# Nanobody edits against a MoaD/ThiS family protein

The target is a MoaD/ThiS family protein from Ignisphaera.

Target sequence: MPKILLMGSLRNIFGCAEISLDETKEMSFTELIRKLCAKDKRFEQIFEPNGAPRPGYLVLVDQVDVRIFDDMSKILVKSESVITIIPVVHGG

Starting nanobody, numbered sequentially along its chain: EVQLVESGGGLVQAGGSLRLSCVASGITISDDIMAWYRQPPGNERDWVATIVGDQLLYADSVKGRFTVSRDNAKNTLYLQMNSLEPEDTATYYCWDSYRKIWGQGTLVTVSS

Here is the predicted structure of the unmutated complex.
Amino acid sequence: MPKILLMGSLRNIFGCAEISLDETKEMSFTELIRKLCAKDKRFEQIFEPNGAPRPGYLVLVDQVDVRIFDDMSKILVKSESVITIIPVVHGG
Amino acid sequence: EVQLVESGGGLVQAGGSLRLSCVASGITISDDIMAWYRQPPGNERDWVATIVGDQLLYADSVKGRFTVSRDNAKNTLYLQMNSLEPEDTATYYCWDSYRKIWGQGTLVTVSS
């Protein structure tokens, strides 16, 4: 089962540090994010409608920054994958 | 012109140390999510370290040996690499997550 690790202030917002996902098959990152936002609207603060992380967040799939990919629909989330979400503060 | 320029790579004996620099121009990196990646010969890029705010994240293979840091006055990202092993041989790239730009890379060769 893939899982989401929540860091920093997200732990308070979600009330947990880790979410185990109910998916047994591999899927693209963008498809997974669409499903997450449909099940829990709090993820909309993290992700834009197209699945891209909003500027205040670092999102890693198996420790790789998703912004490296030109097309995030090509990122494969496997049953053993770990998605890490880190909220960041930007100076101004 | 916006760019990231790595330097400090070279040939070093196993057990040695190197410090890599990534100097940013045309942008200020002080508040950006910055990372180091490396590409071993014939392989894909692997994550090495990330600096995000005051958090430092490391790949297990380099933890305790490598230190990522940033000098805001010099607009420069650093990677201090100690106790180098032949498996650390790679081209090292710096990455700015928000701007989605890579440096050109600097080659590190660790001989046994």
């Amino acid at each position: 089962m893939p899982k989401i690790l929540l860091m920093g202030s997200l732990r308070n917002i979600f009330g947990c540090a880790e979410i185990s996902l109910d998916e047994t098959k591999e899927m693209s990152f963008t498809e997974l994010i669409r499903k997450l936002c449909a099940k829990d609207k709090r993820f909309e603060q993290i992700f834009e409608p197209n699945g891209a992380p909003r500027p205040g967040y670092l999102v890693l799939v198996d420790q790789v920054d998703v912004r490296i990919f030109d097309d995030m629909s090509k990122i494969l989330v496997k049953s053993e994958s770990v998605i890490t979400i880190i909220p960041v503060v930007h100076g101004g | 012109e916006v760019q990231l320029v790595e330097s400090g790579g070279g040939l070093v004996q196993a057990g040695g140390s190197l410090r890599l620099s990534c100097v940013a121009s045309g942008i200020t990196i002080s508040d950006d999510i910055m990372a180091w990646y490396r590409q071993p010969p014939g392989n894909e890029r692997d994550w090495v370290a990330t600096i995000v705010g005051d958090q430092l994240l490391y790949a297990d293979s380099v933890k305790g040996r490598f230190t990522v840091s940033r000098d805001n006055a010099k607009n420069t990202l650093y990677l201090q690499m100690n106790s180098l092993e032949p498996e650390d041989t790679a081209t090292y790239y710096c990455w700015d997550s928000y701007r989605k730009i890579w440096g050109q890379g600097t080659l590190v060769t660790v001989s046994s």

All structures and binding effects here are predictions, not measurements, and may be mistaken.

## Mutant 1

What does T50K, in the binder's CDR2, do to the starting design?

Prediction: It scores far below the start, which remains the running best. Binder T50 only grazes target L58, and with lysine the model cannot place the nanobody reliably. A long, charged side chain probably fits poorly beside this hydrophobic strand residue.

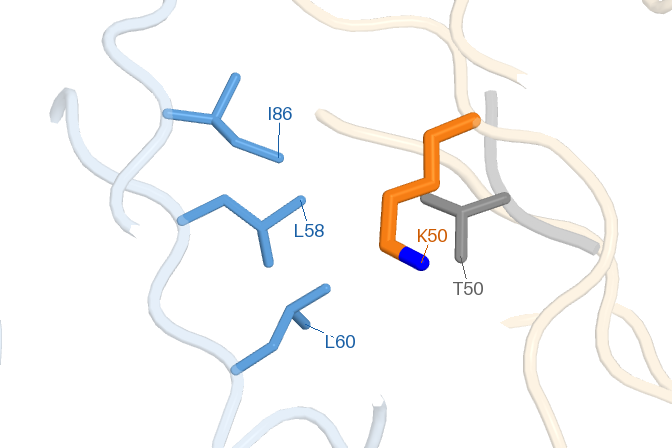
T50K near target L58, L60 and I86, with the old side chain gray, the new one orange and target residues blue. Throughout, dashed lines are the polar contacts of just the one model drawn; the text counts only contacts that most of the models share.

## Mutant 2

How does the binder fare with Y98H and K100R, both in CDR3?

Prediction: It is predicted to bind more tightly and becomes the running best. Binder K100 simply rests against target R67. Arginine keeps that contact, hydrogen-bonds to the backbone of target R67 and F69, and forms a salt bridge with target D70. At binder position 98, tyrosine's packing on target R67 gives way to light contact with target P55 and R67. Arginine's multiple hydrogen-bond donors are a plausible source of the gain, though the edits are not tested separately.

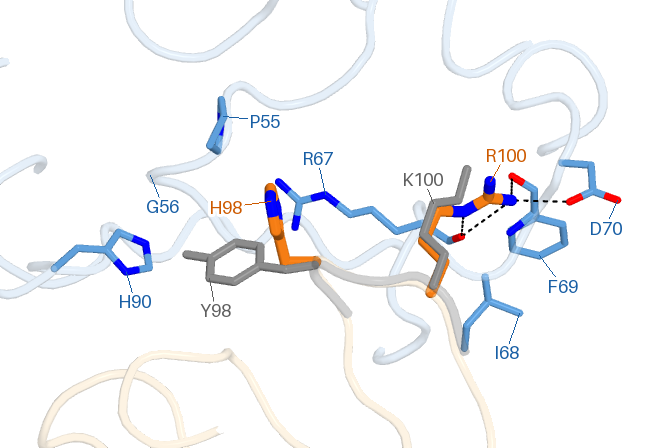
K100R and Y98H with target P55, R67, F69 and D70.

## Mutant 3

What happens when the binder's CDR2 takes L57V?

Prediction: The edit is predicted to weaken binding greatly, so mutant 2 stays the running best. Binder L57 just brushes target I86, and the shorter valine leaves the binding pose uncertain. So faint a contact does not explain so large a drop.

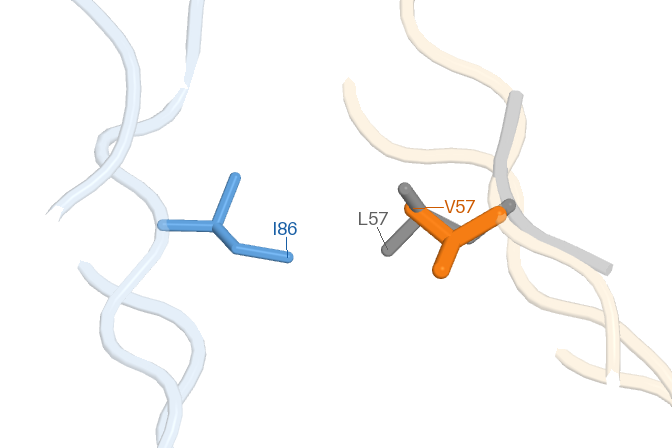
L57V beside target I86.

## Mutant 4

What is the effect of I33L in CDR1 together with H98F in CDR3?

Prediction: The pair scores below the running best and is dropped. Binder I33 lies against target L58 and V88, whereas leucine keeps only L58. Binder F98 packs against target V88 and H90 in place of histidine's light contacts, and binder V52 loses target I86. The new aromatic contacts may not make up for the disturbed packing on the target's strands.

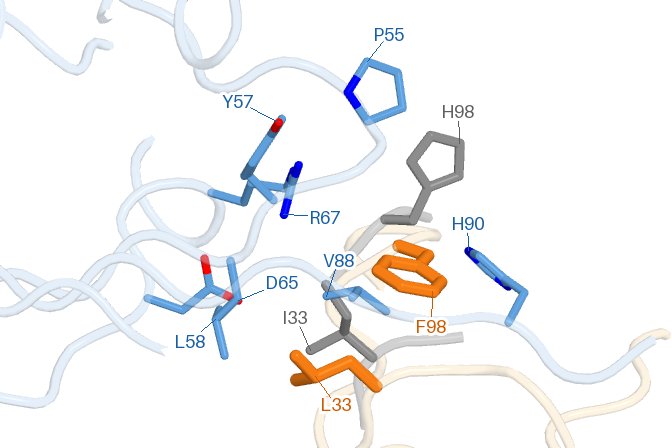
I33L and H98F with target P55, L58, R67, V88 and H90.

## Mutant 5

How does S97G, in the binder's CDR3, compare with the running best?

Prediction: It is predicted to be very harmful and is discarded. Binder S97 hydrogen-bonds to target D65 and R67, and the glycine mutant has no dependable pose. Removing the hydroxyl probably costs polar links to these charged residues, and glycine may also loosen the loop.

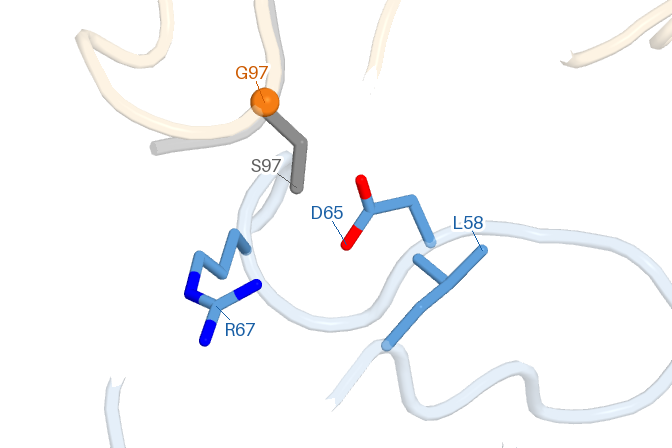
S97G, overlaid on the earlier design's pose, with target L58, D65 and R67.

## Mutant 6

What follows from combining I33W in CDR1 with W95I in CDR3?

Prediction: This mutant is predicted to bind far more weakly and is not kept. No convincing complex emerges. Binder W95 normally hydrogen-bonds to target D65 while lying against target R67 and I68, and isoleucine has neither its ring NH nor its broad face. Tryptophan at binder position 33 may also crowd target L58 and V88. Either edit could be responsible.

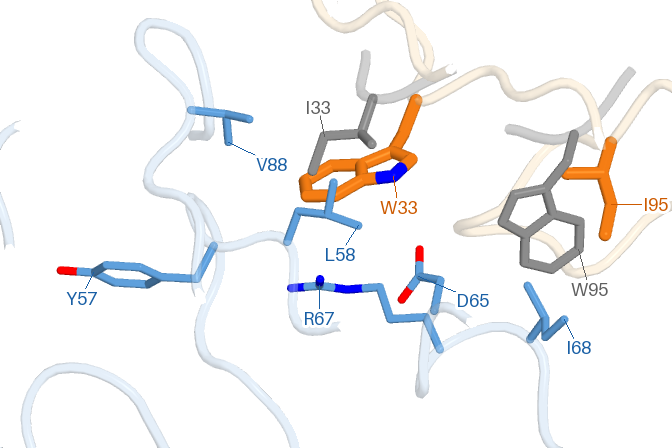
I33W and W95I with target L58, D65, R67, I68 and V88.

## Mutant 7

What do T50I and V52G do together in the binder's CDR2?

Prediction: They are predicted to weaken binding, leaving mutant 2 as the running best. Binder I50 meets target L58 more fully than threonine does, and binder L57 gains packing on target I86. However, binder V52 covers target L58, I86 and V88, while glycine barely reaches V88. Losing that hydrophobic cover plausibly outweighs the additions.

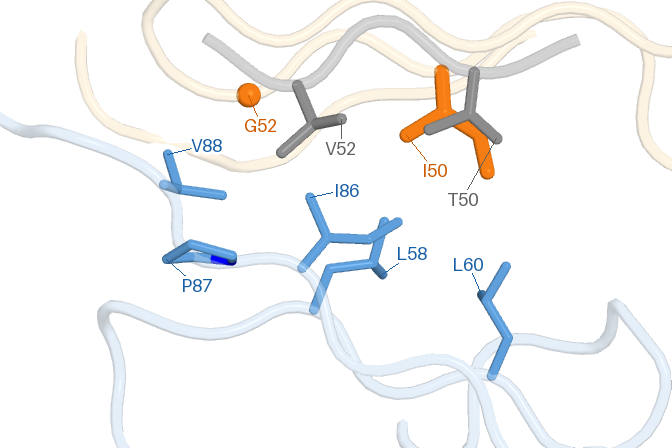
V52G and T50I with target L58, I86 and V88.

## Mutant 8

How does the running best respond to T50S in CDR2?

Prediction: The mutant scores above it and becomes the new running best, carrying Y98H, K100R and T50S. Serine gives up threonine's slight touch on target L58 and has no lasting target contact. Elsewhere, binder D54 gains a hydrogen bond to the backbone of target G91. The benefit seems indirect, perhaps because removing a methyl group lets CDR2 settle differently.

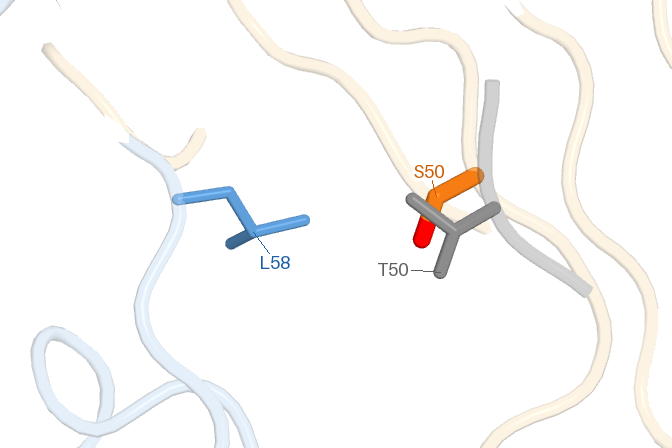
T50S beside target L58.

## Mutant 9

What is the result of D32N in CDR1 plus H98N in CDR3?

Prediction: The mutant is predicted to bind more weakly, and both edits are dropped. Binder position 32 makes no steady contact with the target before or after. In the running best, binder H98 now hydrogen-bonds to the backbone of target P55, and asparagine does the same. The contacts do not account for this loss.

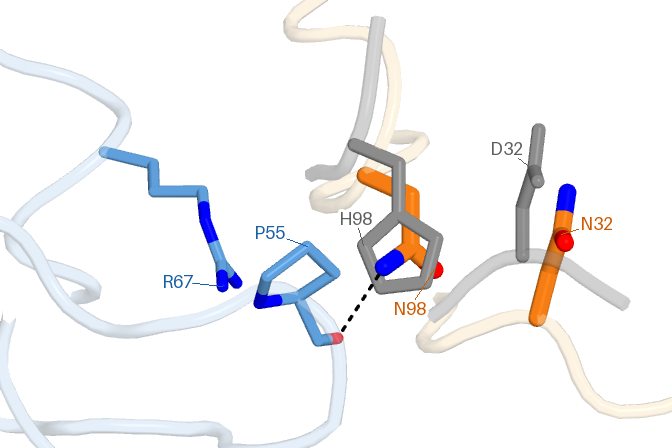
H98N and D32N with target P55 and R67.

## Mutant 10

How do I33L in CDR1 and G53V in CDR2 affect the binder?

Prediction: Together they score far below the running best and are set aside. The model finds no trustworthy pose. Binder G53 skims target V88 and V89, where a branched side chain might clash or strain the loop. Leucine may also alter how binder position 33 fits target L58 and V88. Mutant 4 holds a pose with I33L, which casts suspicion on G53V, although the other residues differ too.

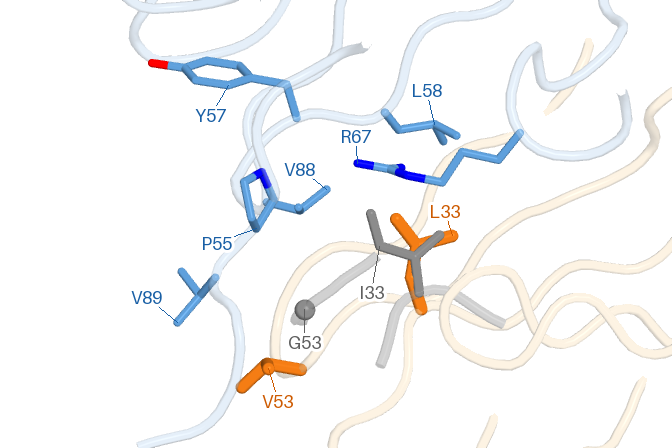
I33L and G53V with target L58, V88 and V89.

## Mutant 11

What happens with W95K and H98M in the binder's CDR3?

Prediction: The pair is predicted to be strongly harmful, and mutant 8 remains the running best. The nanobody's placement becomes uncertain. Lysine could in principle pair with target D65, but it lacks the ring that binder W95 lays against target R67 and I68, and it brings positive charge near R67. Methionine's side chain cannot replace histidine as a hydrogen-bond donor to the target P55 backbone. The two effects cannot be separated.

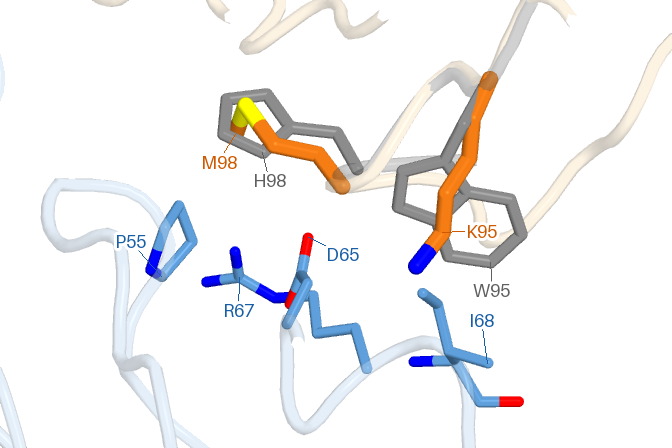
W95K and H98M, overlaid on the earlier design's pose, with target P55, D65, R67 and I68.

## Mutant 12

Where does G53M in CDR2, paired with H98F in CDR3, leave the binder?

Prediction: It is predicted to bind much more weakly, so neither edit carries forward. No reliable pose is found. Methionine adds bulk where binder G53 passes close to target V88 and V89, and phenylalanine has no side-chain donor for the target P55 backbone. Both mutants that replace G53 lose their pose, suggesting a need for glycine, but each has a second edit.

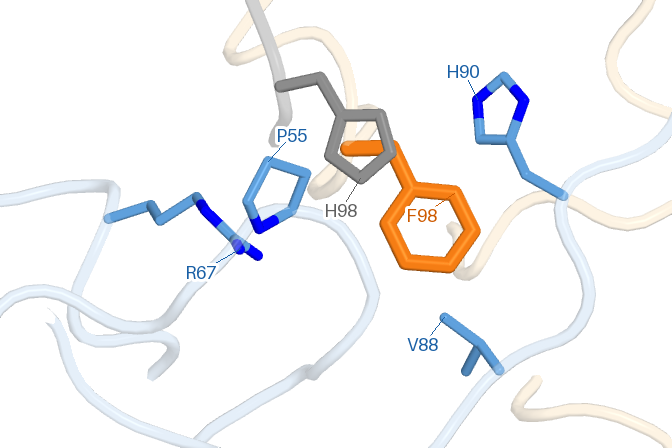
H98F with target P55, R67, V88 and H90.

## Mutant 13

What do D31Y in CDR1 and L57V in CDR2 do to the running best?

Prediction: They are predicted to strengthen binding, and join Y98H, K100R and T50S in a new running best. Binder D31 lightly touches target H90, while tyrosine makes no steady contact. Binder L57 by now packs against target I86, and valine preserves this. Framework residue W47 of the binder gains contact with target L60.

L57V alone scores far lower in mutant 3, so context appears to matter. The difference could come from serine at binder position 50, from D31Y or from both.

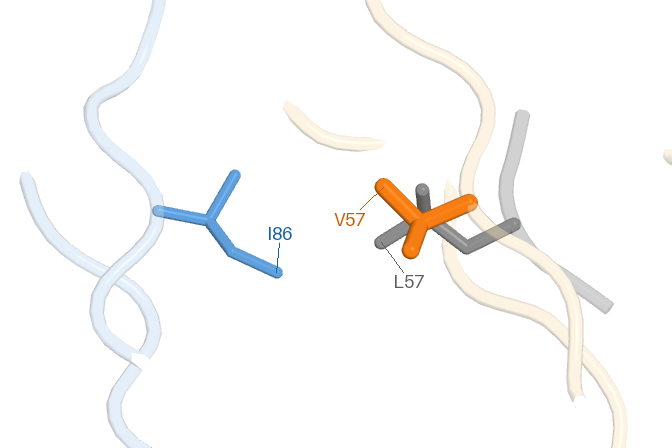
L57V next to target I86.

## Mutant 14

What if S50T returns the original threonine to the binder's CDR2?

Prediction: The mutant scores far below the running best, so serine stays. Binder T50 presses on target L58, which serine only grazes, but binder W47 loses target L60 and binder V57 loses target I86. The extra methyl group may prop these surfaces apart. Mutant 3 also combines T50 with V57, suggesting that valine depends on the smaller serine.

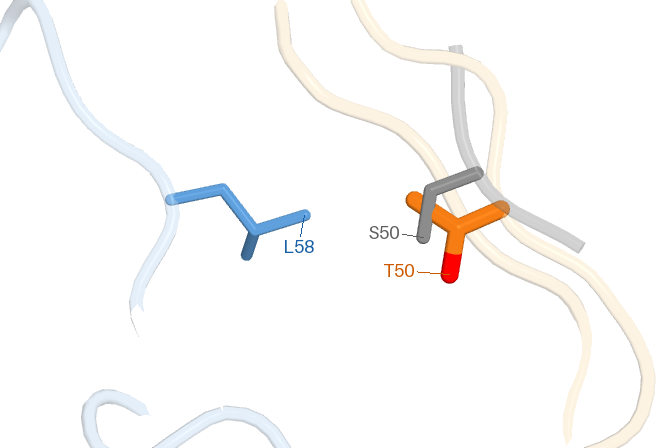
S50T next to target L58.

## Mutant 15

How does the binder fare with I33V in CDR1 and R100M in CDR3?

Prediction: These edits are predicted to weaken binding sharply and are discarded. The modelled complex is no longer dependable. Valine has less reach than binder I33 toward target L58 and V88. Methionine cannot reproduce binder R100's salt bridge to target D70 or its hydrogen bond to the target R67 backbone. Either loss, or both, could matter.

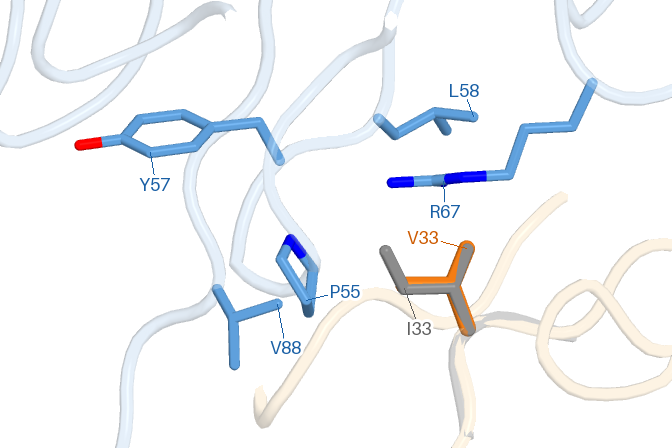
I33V, overlaid on the earlier design's pose, with target L58 and V88.

## Mutant 16

What does V57A do in the binder's CDR2?

Prediction: It is predicted to be very harmful, and mutant 13 remains the running best. Binder V57 sits against target I86, and with alanine the pose is unresolved. A lone methyl group is probably too short to maintain that hydrophobic contact.

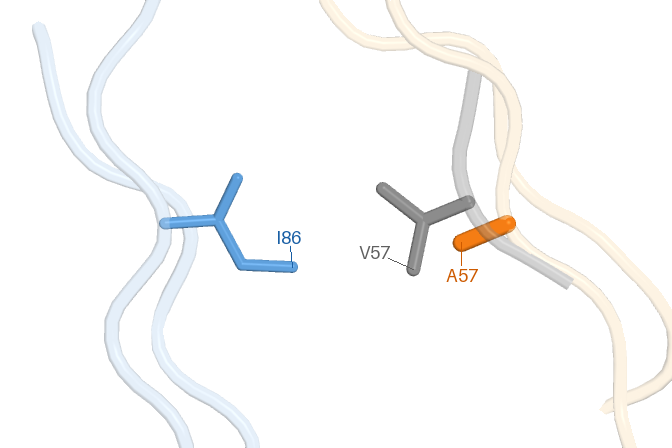
V57A beside target I86.

## Mutant 17

What is the effect of I33Y alone in the binder's CDR1?

Prediction: The mutant is predicted to bind far more weakly and is not kept. Binder I33 fits against target L58 and V88, whereas tyrosine yields no credible pose. Its large ring and polar tip probably suit this aliphatic patch poorly. Mutants with leucine, valine or tryptophan here also score lower, though they carry other edits.

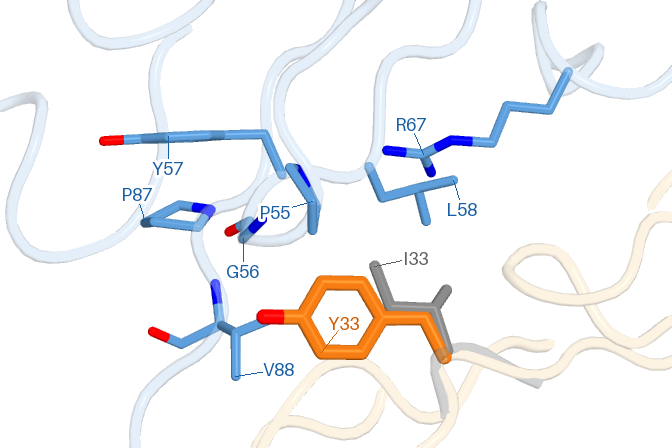
I33Y, overlaid on the earlier design's pose, with target P55, L58, R67 and V88.

## Mutant 18

How does R100V in the binder's CDR3 compare with the running best?

Prediction: It scores far below, and arginine is retained. The model cannot settle on a pose. Short, nonpolar valine can supply neither the salt bridge to target D70 nor the hydrogen bond to the target R67 backbone. This single edit supports the idea that binder position 100 needs reach and positive charge.

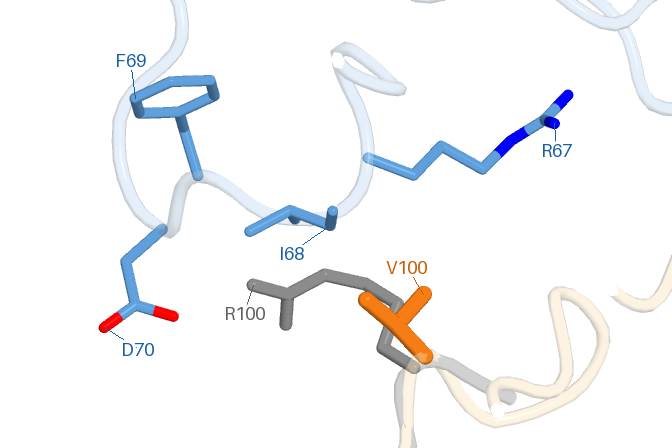
R100V, overlaid on the earlier design's pose, with target R67, F69 and D70.

## Mutant 19

What comes of I33Y in CDR1 combined with S97W in CDR3?

Prediction: The pair is predicted to weaken binding severely, leaving the running best unchanged. The binder's position is again uncertain. Tryptophan puts a bulky ring where binder S97 hydrogen-bonds to target D65 and R67. However, I33Y alone already disrupts the pose, presumably at target L58 and V88, so little can be concluded about S97W.

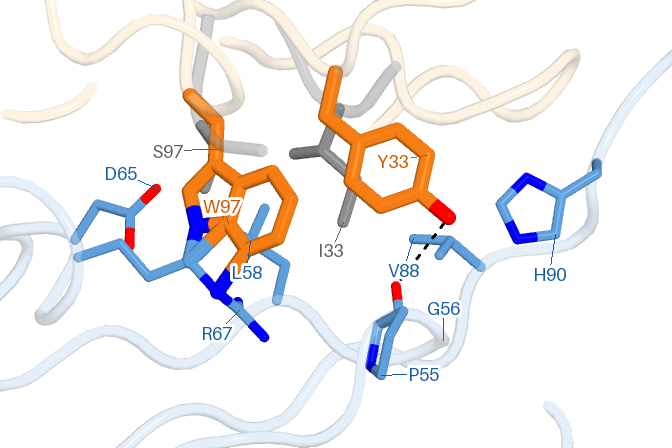
I33Y and S97W with target L58, D65, R67 and V88.

## The overall best design

Mutant 13, carrying D31Y, T50S, L57V, Y98H and K100R, is the best overall. It is predicted to bind far more tightly than the start, and its interface is modelled with confidence.

Final sequence: EVQLVESGGGLVQAGGSLRLSCVASGITISYDIMAWYRQPPGNERDWVASIVGDQLVYADSVKGRFTVSRDNAKNTLYLQMNSLEPEDTATYYCWDSHRRIWGQGTLVTVSS

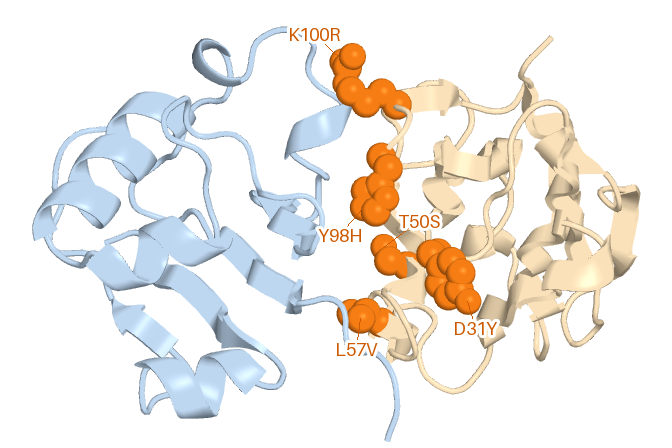
The final complex, with the target pale blue, the binder pale orange and side chains that differ from the start as orange spheres.

## What this target wants from a binder

The predictions favor medium-sized aliphatic side chains on the hydrophobic patch of target L58, I86 and V88. Binder I33, V52 and V57 cover it, with valine at 57 favored only alongside serine at 50. That small serine appears to let binder W47 reach target L60 as well as Q63. Nearby, binder D54 hydrogen-bonds to the backbone of target V89 and G91.

Around target D65, R67, I68 and D70, the predictions favor hydrogen-bonding side chains supported by aromatic packing. Binder W95 and S97 bond to target D65, with S97 also engaging R67, while binder R100 reaches target D70 and the R67 backbone. Binder H98 bonds to the target P55 backbone. Framework residues Y37 and W102 of the binder, untested here, join W95 against target I68.

In the binder, single edits argue against tyrosine at 33, lysine or threonine at 50, alanine at 57, glycine at 97 and valine at 100. Paired edits suggest, less firmly, keeping V52, G53, W95 and H98. A closer contact at one position is not enough, since the predictions favor side chains that also let their neighbors stay against the target.